Side-chain swaps in a nanobody against a phosphoribosyl-ATP pyrophosphohydrolase

The target, phosphoribosyl-ATP pyrophosphohydrolase from Caloramator (possibly one domain of it): MELLVLKKENETYSDIFNKLVEEVMEIKTEIEAIELEVGEKEKLIAETLDVIQVCIGLLDKLSHEGVNIRKAIEKHNLKLLQRGWRYKKVLYIDVD

The starting binder, a 118-residue nanobody: QVKLEESGGGLVQAGGSLRLSCAASGSTSNLRPNGWFRQAPGKEREFVADIVGELGRTYYADSVKGRFTIYRDNYKNTVYLQMNSLKPEDTAVYYCNARVQGSDRLYWGQGTQVTVSS

Predicted complex (target, then binder):
Amino acid sequence: MELLVLKKENETYSDIFNKLVEEVMEIKTEIEAIELEVGEKEKLIAETLDVIQVCIGLLDKLSHEGVNIRKAIEKHNLKLLQRGWRYKKVLYIDVD
Amino acid sequence: QVKLEESGGGLVQAGGSLRLSCAASGSTSNLRPNGWFRQAPGKEREFVADIVGELGRTYYADSVKGRFTIYRDNYKNTVYLQMNSLKPEDTAVYYCNARVQGSDRLYWGQGTQVTVSS
């Protein structure tokens, strides 16, 4: 199962933020439609994947600017575990 | 029937060592032991150590880092916690946590008492 890191040129942090806000609002719209029994779970999945794709792009931009994403994920996981969260599944993230 | 069996607790003097074991046993089971929490009397349960995923990345609470080592034996379906340089503040009931592979279910062991005397 693969996710794609897209090639983007000249994308600013402001561009990414504006896109993220847009996709989050589309999630809200689809959740509201589902709660009114007129929505489609396939549409909610599509909007959720769009949010994930925007966040992948943000991580990719940070990586190109010198942030060590692997170490950041390790630090994030430790934080969750120390707060007492239990995980039930593991998603593996590796970039060829 | 699927069970988590914890062992290795006991009474030890400060500076001593113990090794905890947690084995998943029973019929065909996807139960995977992977972590340890502890709870002292009157305190909240707190994270100690976890070994995550098939690559086995380890995580330790700051309070035990450098003193405790988590490792596993996949053949025996067992996770271990080697506890060295024990301190009285390590005194607690230690609980094994396990995941059911392919499911959302989590299991906790019954706990094993560790008491570190000063």
């Amino acid at each position: 199962m693969e996710l794609l890191v897209l090639k983007k040129e000249n994308e600013t942090y402001s561009d990414i933020f504006n896109k993220l806000v847009e996709e989050v609002m589309e999630i809200k719209t689809e959740i509201e439609a589902i709660e009114l029994e007129v929505g489609e779970k396939e549409k909610l999945i599509a909007e959720t994947l769009d949010v994930i794709q925007v966040c992948i792009g943000l991580l990719d931009k940070l990586s190109h600017e010198g942030v060590n994403i692997r170490k950041a994920i390790e630090k994030h996981n430790l934080k969750l575990l120390q707060r007492g969260w239990r995980y039930k599944k593991v998603l593996y993230i590796d970039v060829d | 029937q699927v069970k988590l069996e914890e062992s290795g607790g006991g009474l030890v003097q400060a500076g001593g060592s113990l090794r905890l074991s947690c084995a998943a046993s029973g019929s065909t089971s996807n139960l995977r032991p992977n972590g340890w929490f502890r709870q002292a009397p009157g305190k909240e349960r707190e994270f100690v150590a976890d070994i995550v995923g098939e690559l086995g990345r380890t995580y330790y609470a700051d309070s035990v880092k450098g003193r405790f080592t988590i490792y596993r034996d996949n053949y025996k379906n067992t996770v271990y916690l080697q506890m060295n340089s024990l301190k009285p503040e390590d005194t607690a009931v230690y609980y094994c946590n396990a995941r059911v592979q392919g499911s959302d279910r989590l299991y906790w062991g019954q706990g094993t008492q560790v008491t570190v005397s000063s």

The site comprised a helical stretch of the target, from R70 to Q82, and the following loop region, from G84 to D94. In the starting model, the binder's CDR2 and nearby framework lay against the helix, CDR2 also met target Y87, V90 and Y92, and CDR3 reached target R86 through K89. Residues are numbered sequentially along each chain, not by an antibody scheme.

All structures and effects on binding described here were computed, and none was measured. Each round made one or two swaps in the incumbent, the best binder up to that point, and was judged against it.

Round 1. R99G/G102D changed CDR3, where R99 had packed on target Y87 and K88 and hydrogen-bonded to the K88 backbone, while G102 had no steady contact. When the pair was modeled, the complex was stabilized, and this became the incumbent. G99 made no steady contact, but D102 formed a backbone-to-backbone hydrogen bond with target K88, packed on K89 and made a salt bridge to it. Contacts also shifted elsewhere, with binder L55 settling on target Y92. Removing a positive charge and adding a negative one plausibly suited the two lysines, though neither swap was tested alone.

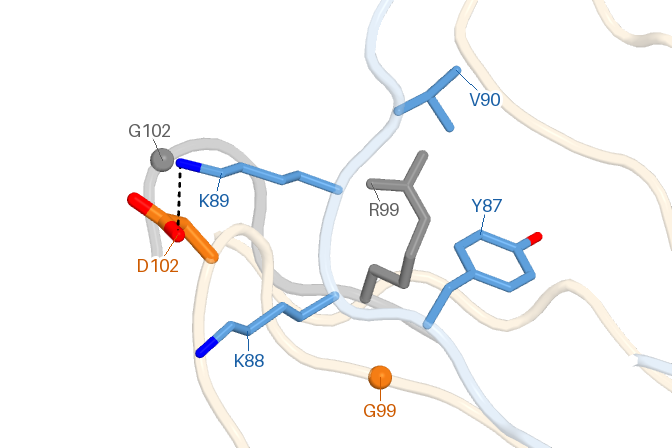
R99G/G102D beside target Y87, K88, K89 and V90, with old side chains gray, new ones orange and target residues blue. Each close-up shows one of several predicted models, with close polar atoms joined by dashes; some don't hold up in repeat predictions, and the text doesn't count them.

Round 2. L55R replaced the CDR2 leucine that packed on target Y92. Taken on its own, the swap appeared to favor binding in the model, and it was carried forward. R55 kept the packing and added a backbone hydrogen bond to Y92 and a salt bridge with target D94. Arginine probably suited this spot because its long stem can lie on an aromatic ring while its charged tip reaches an acid.

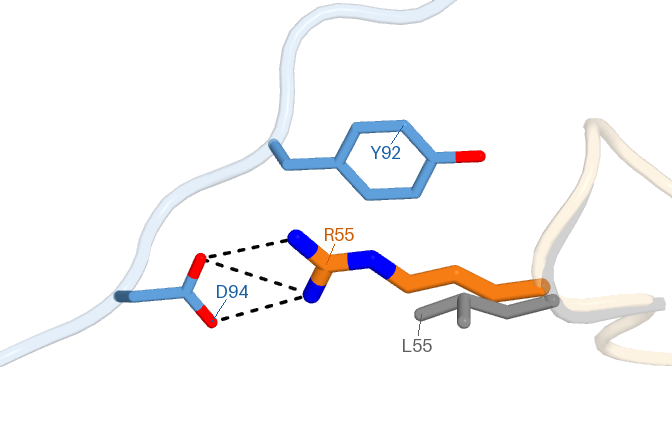
L55R with target Y92 and D94.

Round 3. Y59A/S103Y altered CDR2 and CDR3. Y59 had packed on target E74, N77, L78 and L81 and hydrogen-bonded to N77, whereas S103 only grazed target K88. With both swaps in place, predicted binding was far weaker than for the incumbent. The model could not place the binder reliably, so no new contacts could be read. Stripping a broad contact from the helix was the likelier cause, although added bulk at 103 may have contributed.

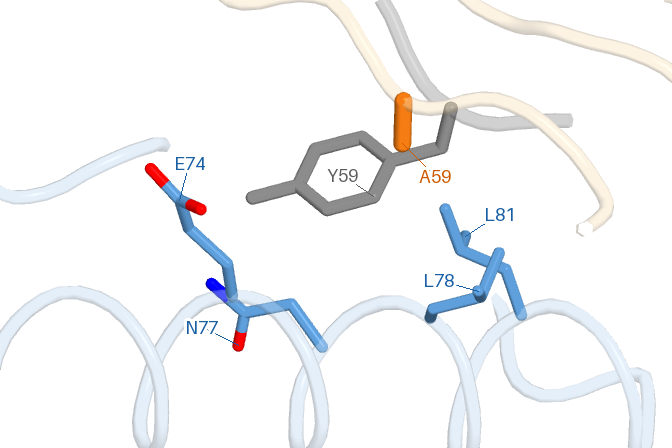
Y59A with target E74, N77, L78 and L81.

Round 4. V100E put an acid in place of a CDR3 valine that hardly reached target K88. Where this swap was made, predicted affinity was roughly preserved, and the incumbent stayed. E100 was just as marginal a neighbor of K88 and formed no salt bridge. A complementary charge apparently offered little without the geometry to pair it.

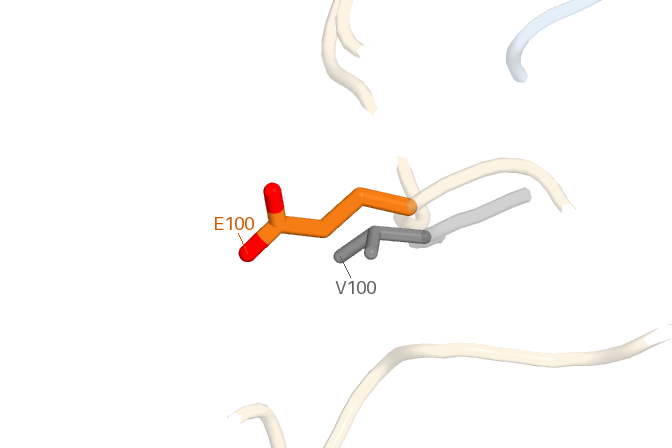
V100E, with no target residue close enough to be drawn.

Round 5. D102E/S103R lengthened the aspartate that engaged target K88 and K89 and replaced the serine at the fringe of K88. Relative to the incumbent, the pair seemed to disfavor complex formation in the model. Neither new residue held a steady contact, although binder D104 now packed on target K88. Keeping the negative charge at 102 had not preserved its contacts. Glutamate may have been too long, or the arginine may have been repelled by the lysines.

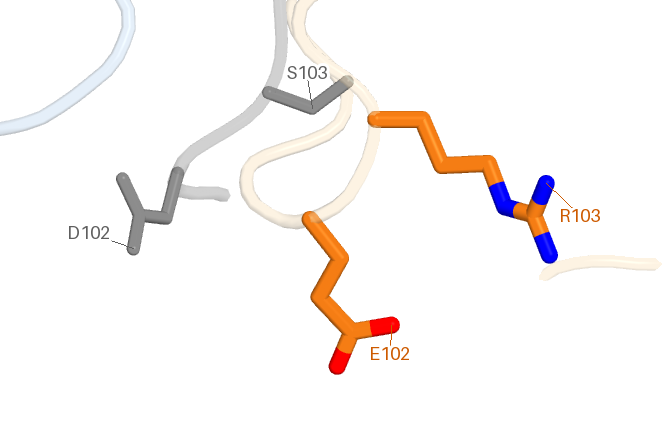
D102E/S103R, with the old binder laid onto the new pose and no target residue close enough to be drawn.

Round 6. I51G/D102N removed a CDR2 side chain that only brushed target Y87 and neutralized the aspartate paired with target K89. When these swaps were modeled, the complex was strongly destabilized. N102 kept the backbone bond to K88 and the packing on K89 but lost the salt bridge, while G51 remained marginal. The missing charge may have mattered, and glycine may also have loosened CDR2, but the two effects could not be separated.

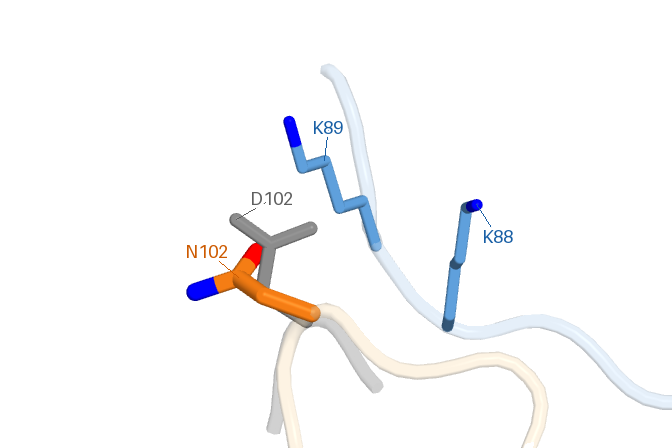
D102N with target K88 and K89.

Round 7. V52I/S103G enlarged the CDR2 valine packed on target Y87 and V90 and removed the serine side chain near target K88. Taken together, the swaps appeared to disfavor predicted binding. I52 packed on the same two residues, and G103 still only skimmed K88. The contacts did not explain the loss, though crowding at 52 or a more flexible CDR3 could have caused it.

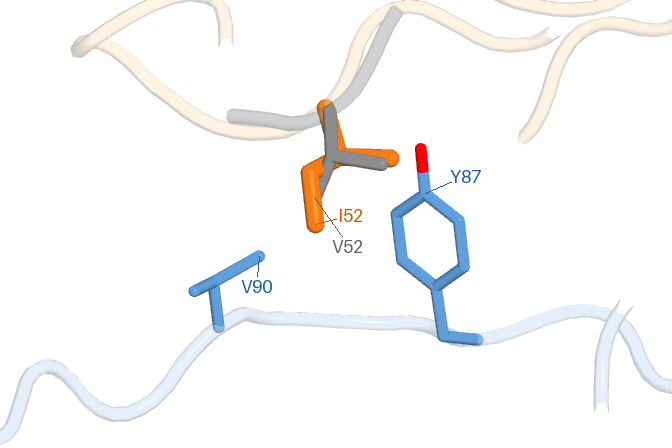
V52I with target Y87 and V90.

Round 8. Y59I/Q101K exchanged the tyrosine spanning target E74, N77, L78 and L81, along with a CDR3 glutamine in faint contact with target K88 and K89. With the pair in place, modeled binding was weaker than for the incumbent. I59 still packed on both leucines, and binder F47 gained packing on L78, but the E74 and N77 contacts were gone. Isoleucine seemingly covered only the hydrophobic part of tyrosine's role. K101, which barely reached K88, also brought a positive charge toward the lysines.

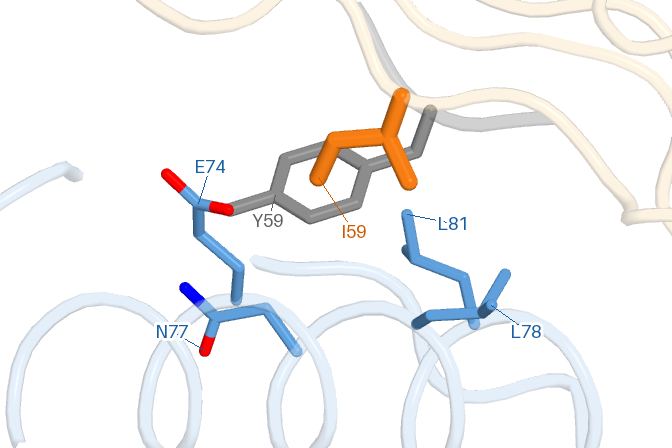
Y59I with target E74, N77, L78 and L81.

Round 9. R55N/D102P replaced the arginine that met target Y92 and D94 and the aspartate that met target K88 and K89. Where both swaps were made, predicted affinity fell sharply. N55 kept only the packing on Y92, P102 had no steady contact, and binder N34 and N97 lost hydrogen bonds to target R86. Giving up two salt bridges and two backbone hydrogen bonds at once probably accounted for much of the drop.

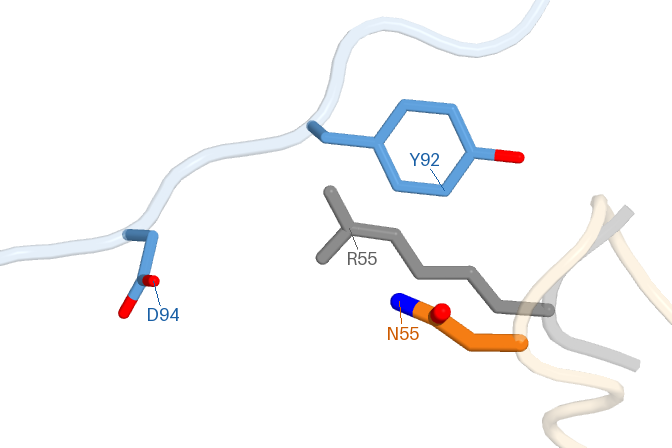
R55N with target Y92 and D94.

Round 10. V52F/E54V changed CDR2, where V52 packed on target Y87 and V90 and E54 made a backbone hydrogen bond to target Y92. Compared with the incumbent, the pair was predicted to disfavor complex formation. F52 retained the valine's partners, and V54 kept the backbone bond and added packing on Y92. These contacts gave no clear reason for the decline, but the ring at 52 may have fitted poorly.

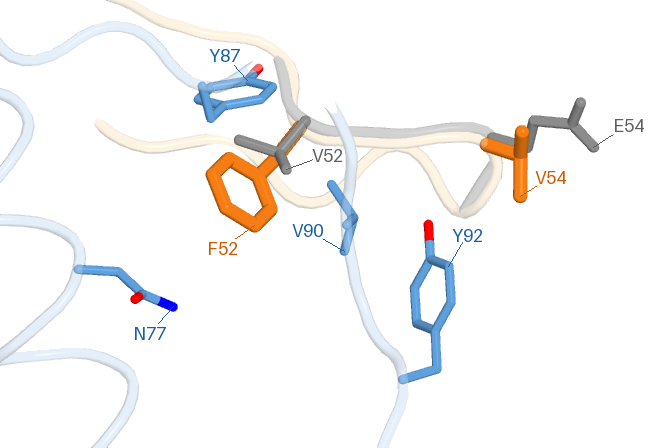
V52F/E54V with target N77, Y87, V90 and Y92.

Round 11. V52W put the largest side chain in place of the valine resting on target Y87 and V90. When it was modeled, the complex was greatly destabilized. W52 still packed on both residues, but binder Y59 lost its packing on target E74. This single swap suggested that the space was limited and that bulk disturbed neighboring contacts, a reading consistent with the isoleucine and phenylalanine rounds.

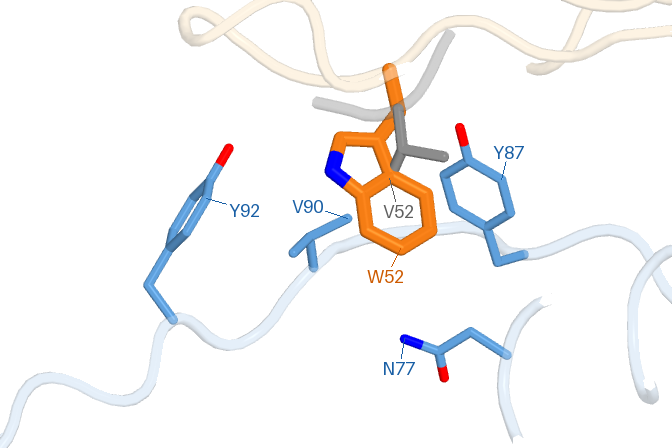
V52W with target N77, Y87, V90 and Y92.

Round 12. Q101Y/L106S changed CDR3, where Q101 lightly touched target K88 and K89 and L106 packed on target R86. Taken as a pair, the swaps appeared to favor binding in the model, and the design became the incumbent. Y101 packed on K89, while S106 kept only a trace of contact with R86. An aromatic ring can lie along a lysine's hydrocarbon stem, which may explain the gain, but the serine's share was not isolated.

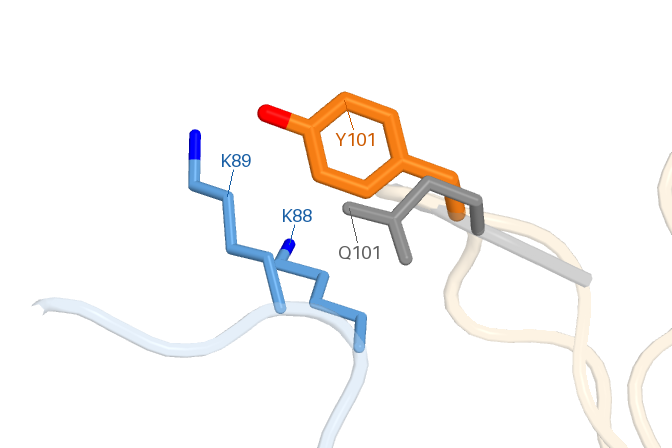
Q101Y with target K88 and K89.

Round 13. R55Y/R57W made two CDR2 arginines aromatic. R55 had engaged target Y92 and D94, and R57 had packed and formed a salt bridge with target E74, close to the like charge of target R70. With these swaps in place, predicted binding was weaker than for the incumbent. Y55 merely packed on Y92, W57 had no steady contact, and binder I51 lost a backbone hydrogen bond to target Y87. Any relief from repulsion by R70 apparently failed to offset the lost salt bridges.

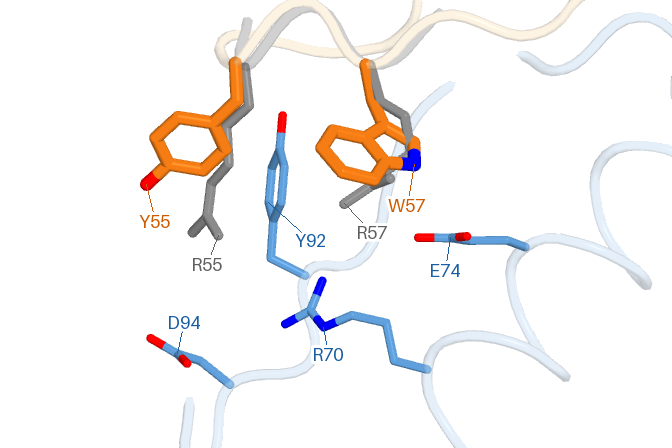
R55Y/R57W with target R70, E74, Y92 and D94.

Round 14. G35T/G53Q gave side chains to two glycines, G35 in CDR1 at the edge of target R86, and G53 in CDR2 just touching target Y87, V90 and Y92. Where the pair was introduced, computed affinity dropped steeply. T35 packed on R86 and hydrogen-bonded to it, but Q53 made no steady contact. Binder I51 and R55 lost their backbone bonds to the target, and V52 lost its packing on Y87. Losses clustered around 53 suggested that CDR2 needed glycine's small size or flexibility, although T35 could not be cleared.

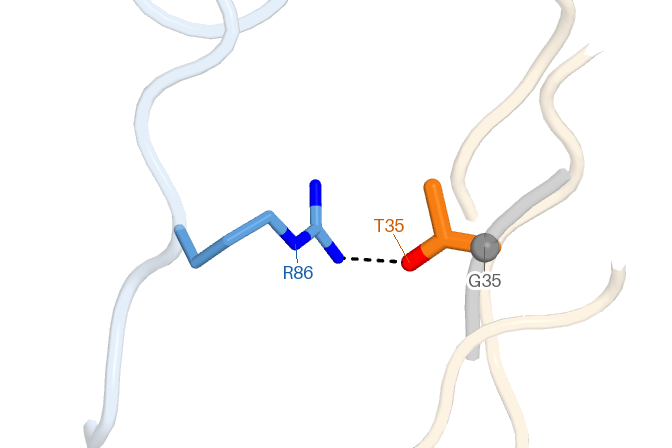
G35T with target R86.

Round 15. D104N neutralized a CDR3 aspartate that formed a salt bridge with target K88. Relative to the incumbent, it seemed to leave modeled complex formation about unchanged, and it was not adopted. N104 only grazed K88, and the backbone bond from binder I51 to target Y87 also disappeared. The salt bridge evidently contributed little, perhaps because water competes well for exposed charges.

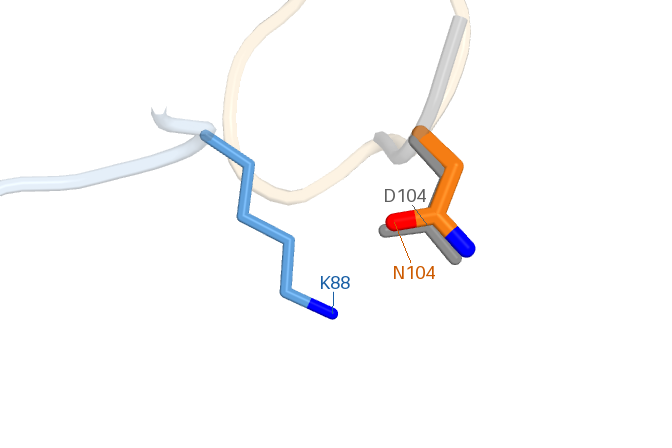
D104N with target K88.

Round 16. R55T/D104S removed the arginine bound to target Y92 and D94 and the aspartate paired with target K88. When the two were modeled, the complex was destabilized. T55 packed on Y92 without the backbone bond or salt bridge, S104 hardly touched K88, and binder I51 again lost its bond to target Y87. Since round 15 had tolerated losing the charge at 104, R55T was the likelier cause.

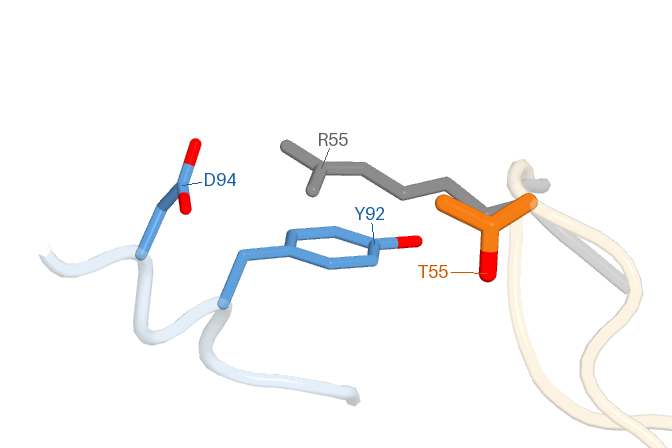
R55T with target Y92 and D94.

Round 17. D102P replaced the aspartate that hydrogen-bonded to the backbone of target K88 and both packed on and paired with K89. Taken on its own, it appeared to disfavor predicted binding heavily. P102 made no steady contact. Proline lacks both the charge and a backbone NH, and it restricts loop shape, so any of these could have contributed. This swap may therefore have explained much of the loss in round 9.

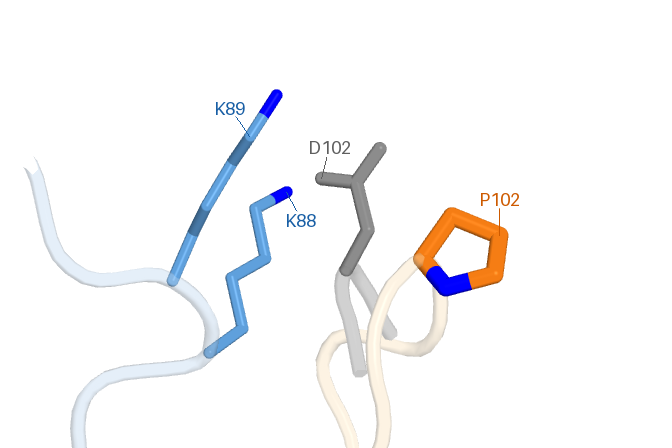
D102P with target K88 and K89.

The best design was the incumbent from round 12, carrying L55R/R99G/Q101Y/G102D/L106S. It had a confidently modeled interface and was predicted to bind far better than the starting nanobody.

Its sequence: QVKLEESGGGLVQAGGSLRLSCAASGSTSNLRPNGWFRQAPGKEREFVADIVGERGRTYYADSVKGRFTIYRDNYKNTVYLQMNSLKPEDTAVYYCNAGVYDSDRSYWGQGTQVTVSS

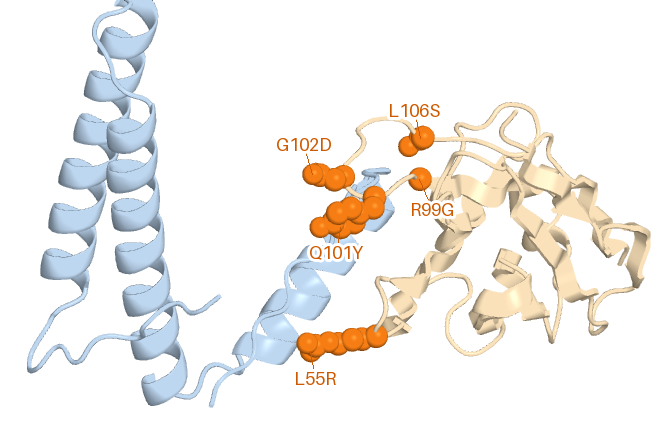
The whole final complex, with the target pale blue, the binder pale orange and side chains that differ from the start shown as orange spheres.

Along the target's helix, the predictions favored a tyrosine at binder position 59, covering L78 and L81 while hydrogen-bonding to N77, with an arginine at 57 paired with E74. Along the target's loop, they favored a compact valine at binder 52 against Y87 and V90, probably a glycine at 53, and an arginine at 55 lying on Y92 and reaching D94. At target K88 and K89, the preferred CDR3 had aspartate at 102, supplying both a backbone bond and a salt bridge, together with tyrosine at 101 and glycine at 99. Binder F37, F47, D50 and N97 completed the interface around target L81, Q82, R86 and Y87, but were never varied.

The predictions argued most directly against tryptophan at binder 52 and proline at 102. Paired swaps also cautioned against other enlargements of 52 or 53, shrinking 59, giving up the arginine at 55, or exchanging the aspartate at 102 even for a close relative. Charge at 100 and 104 mattered little, so the models favored charges placed where packing and backbone bonds could support them.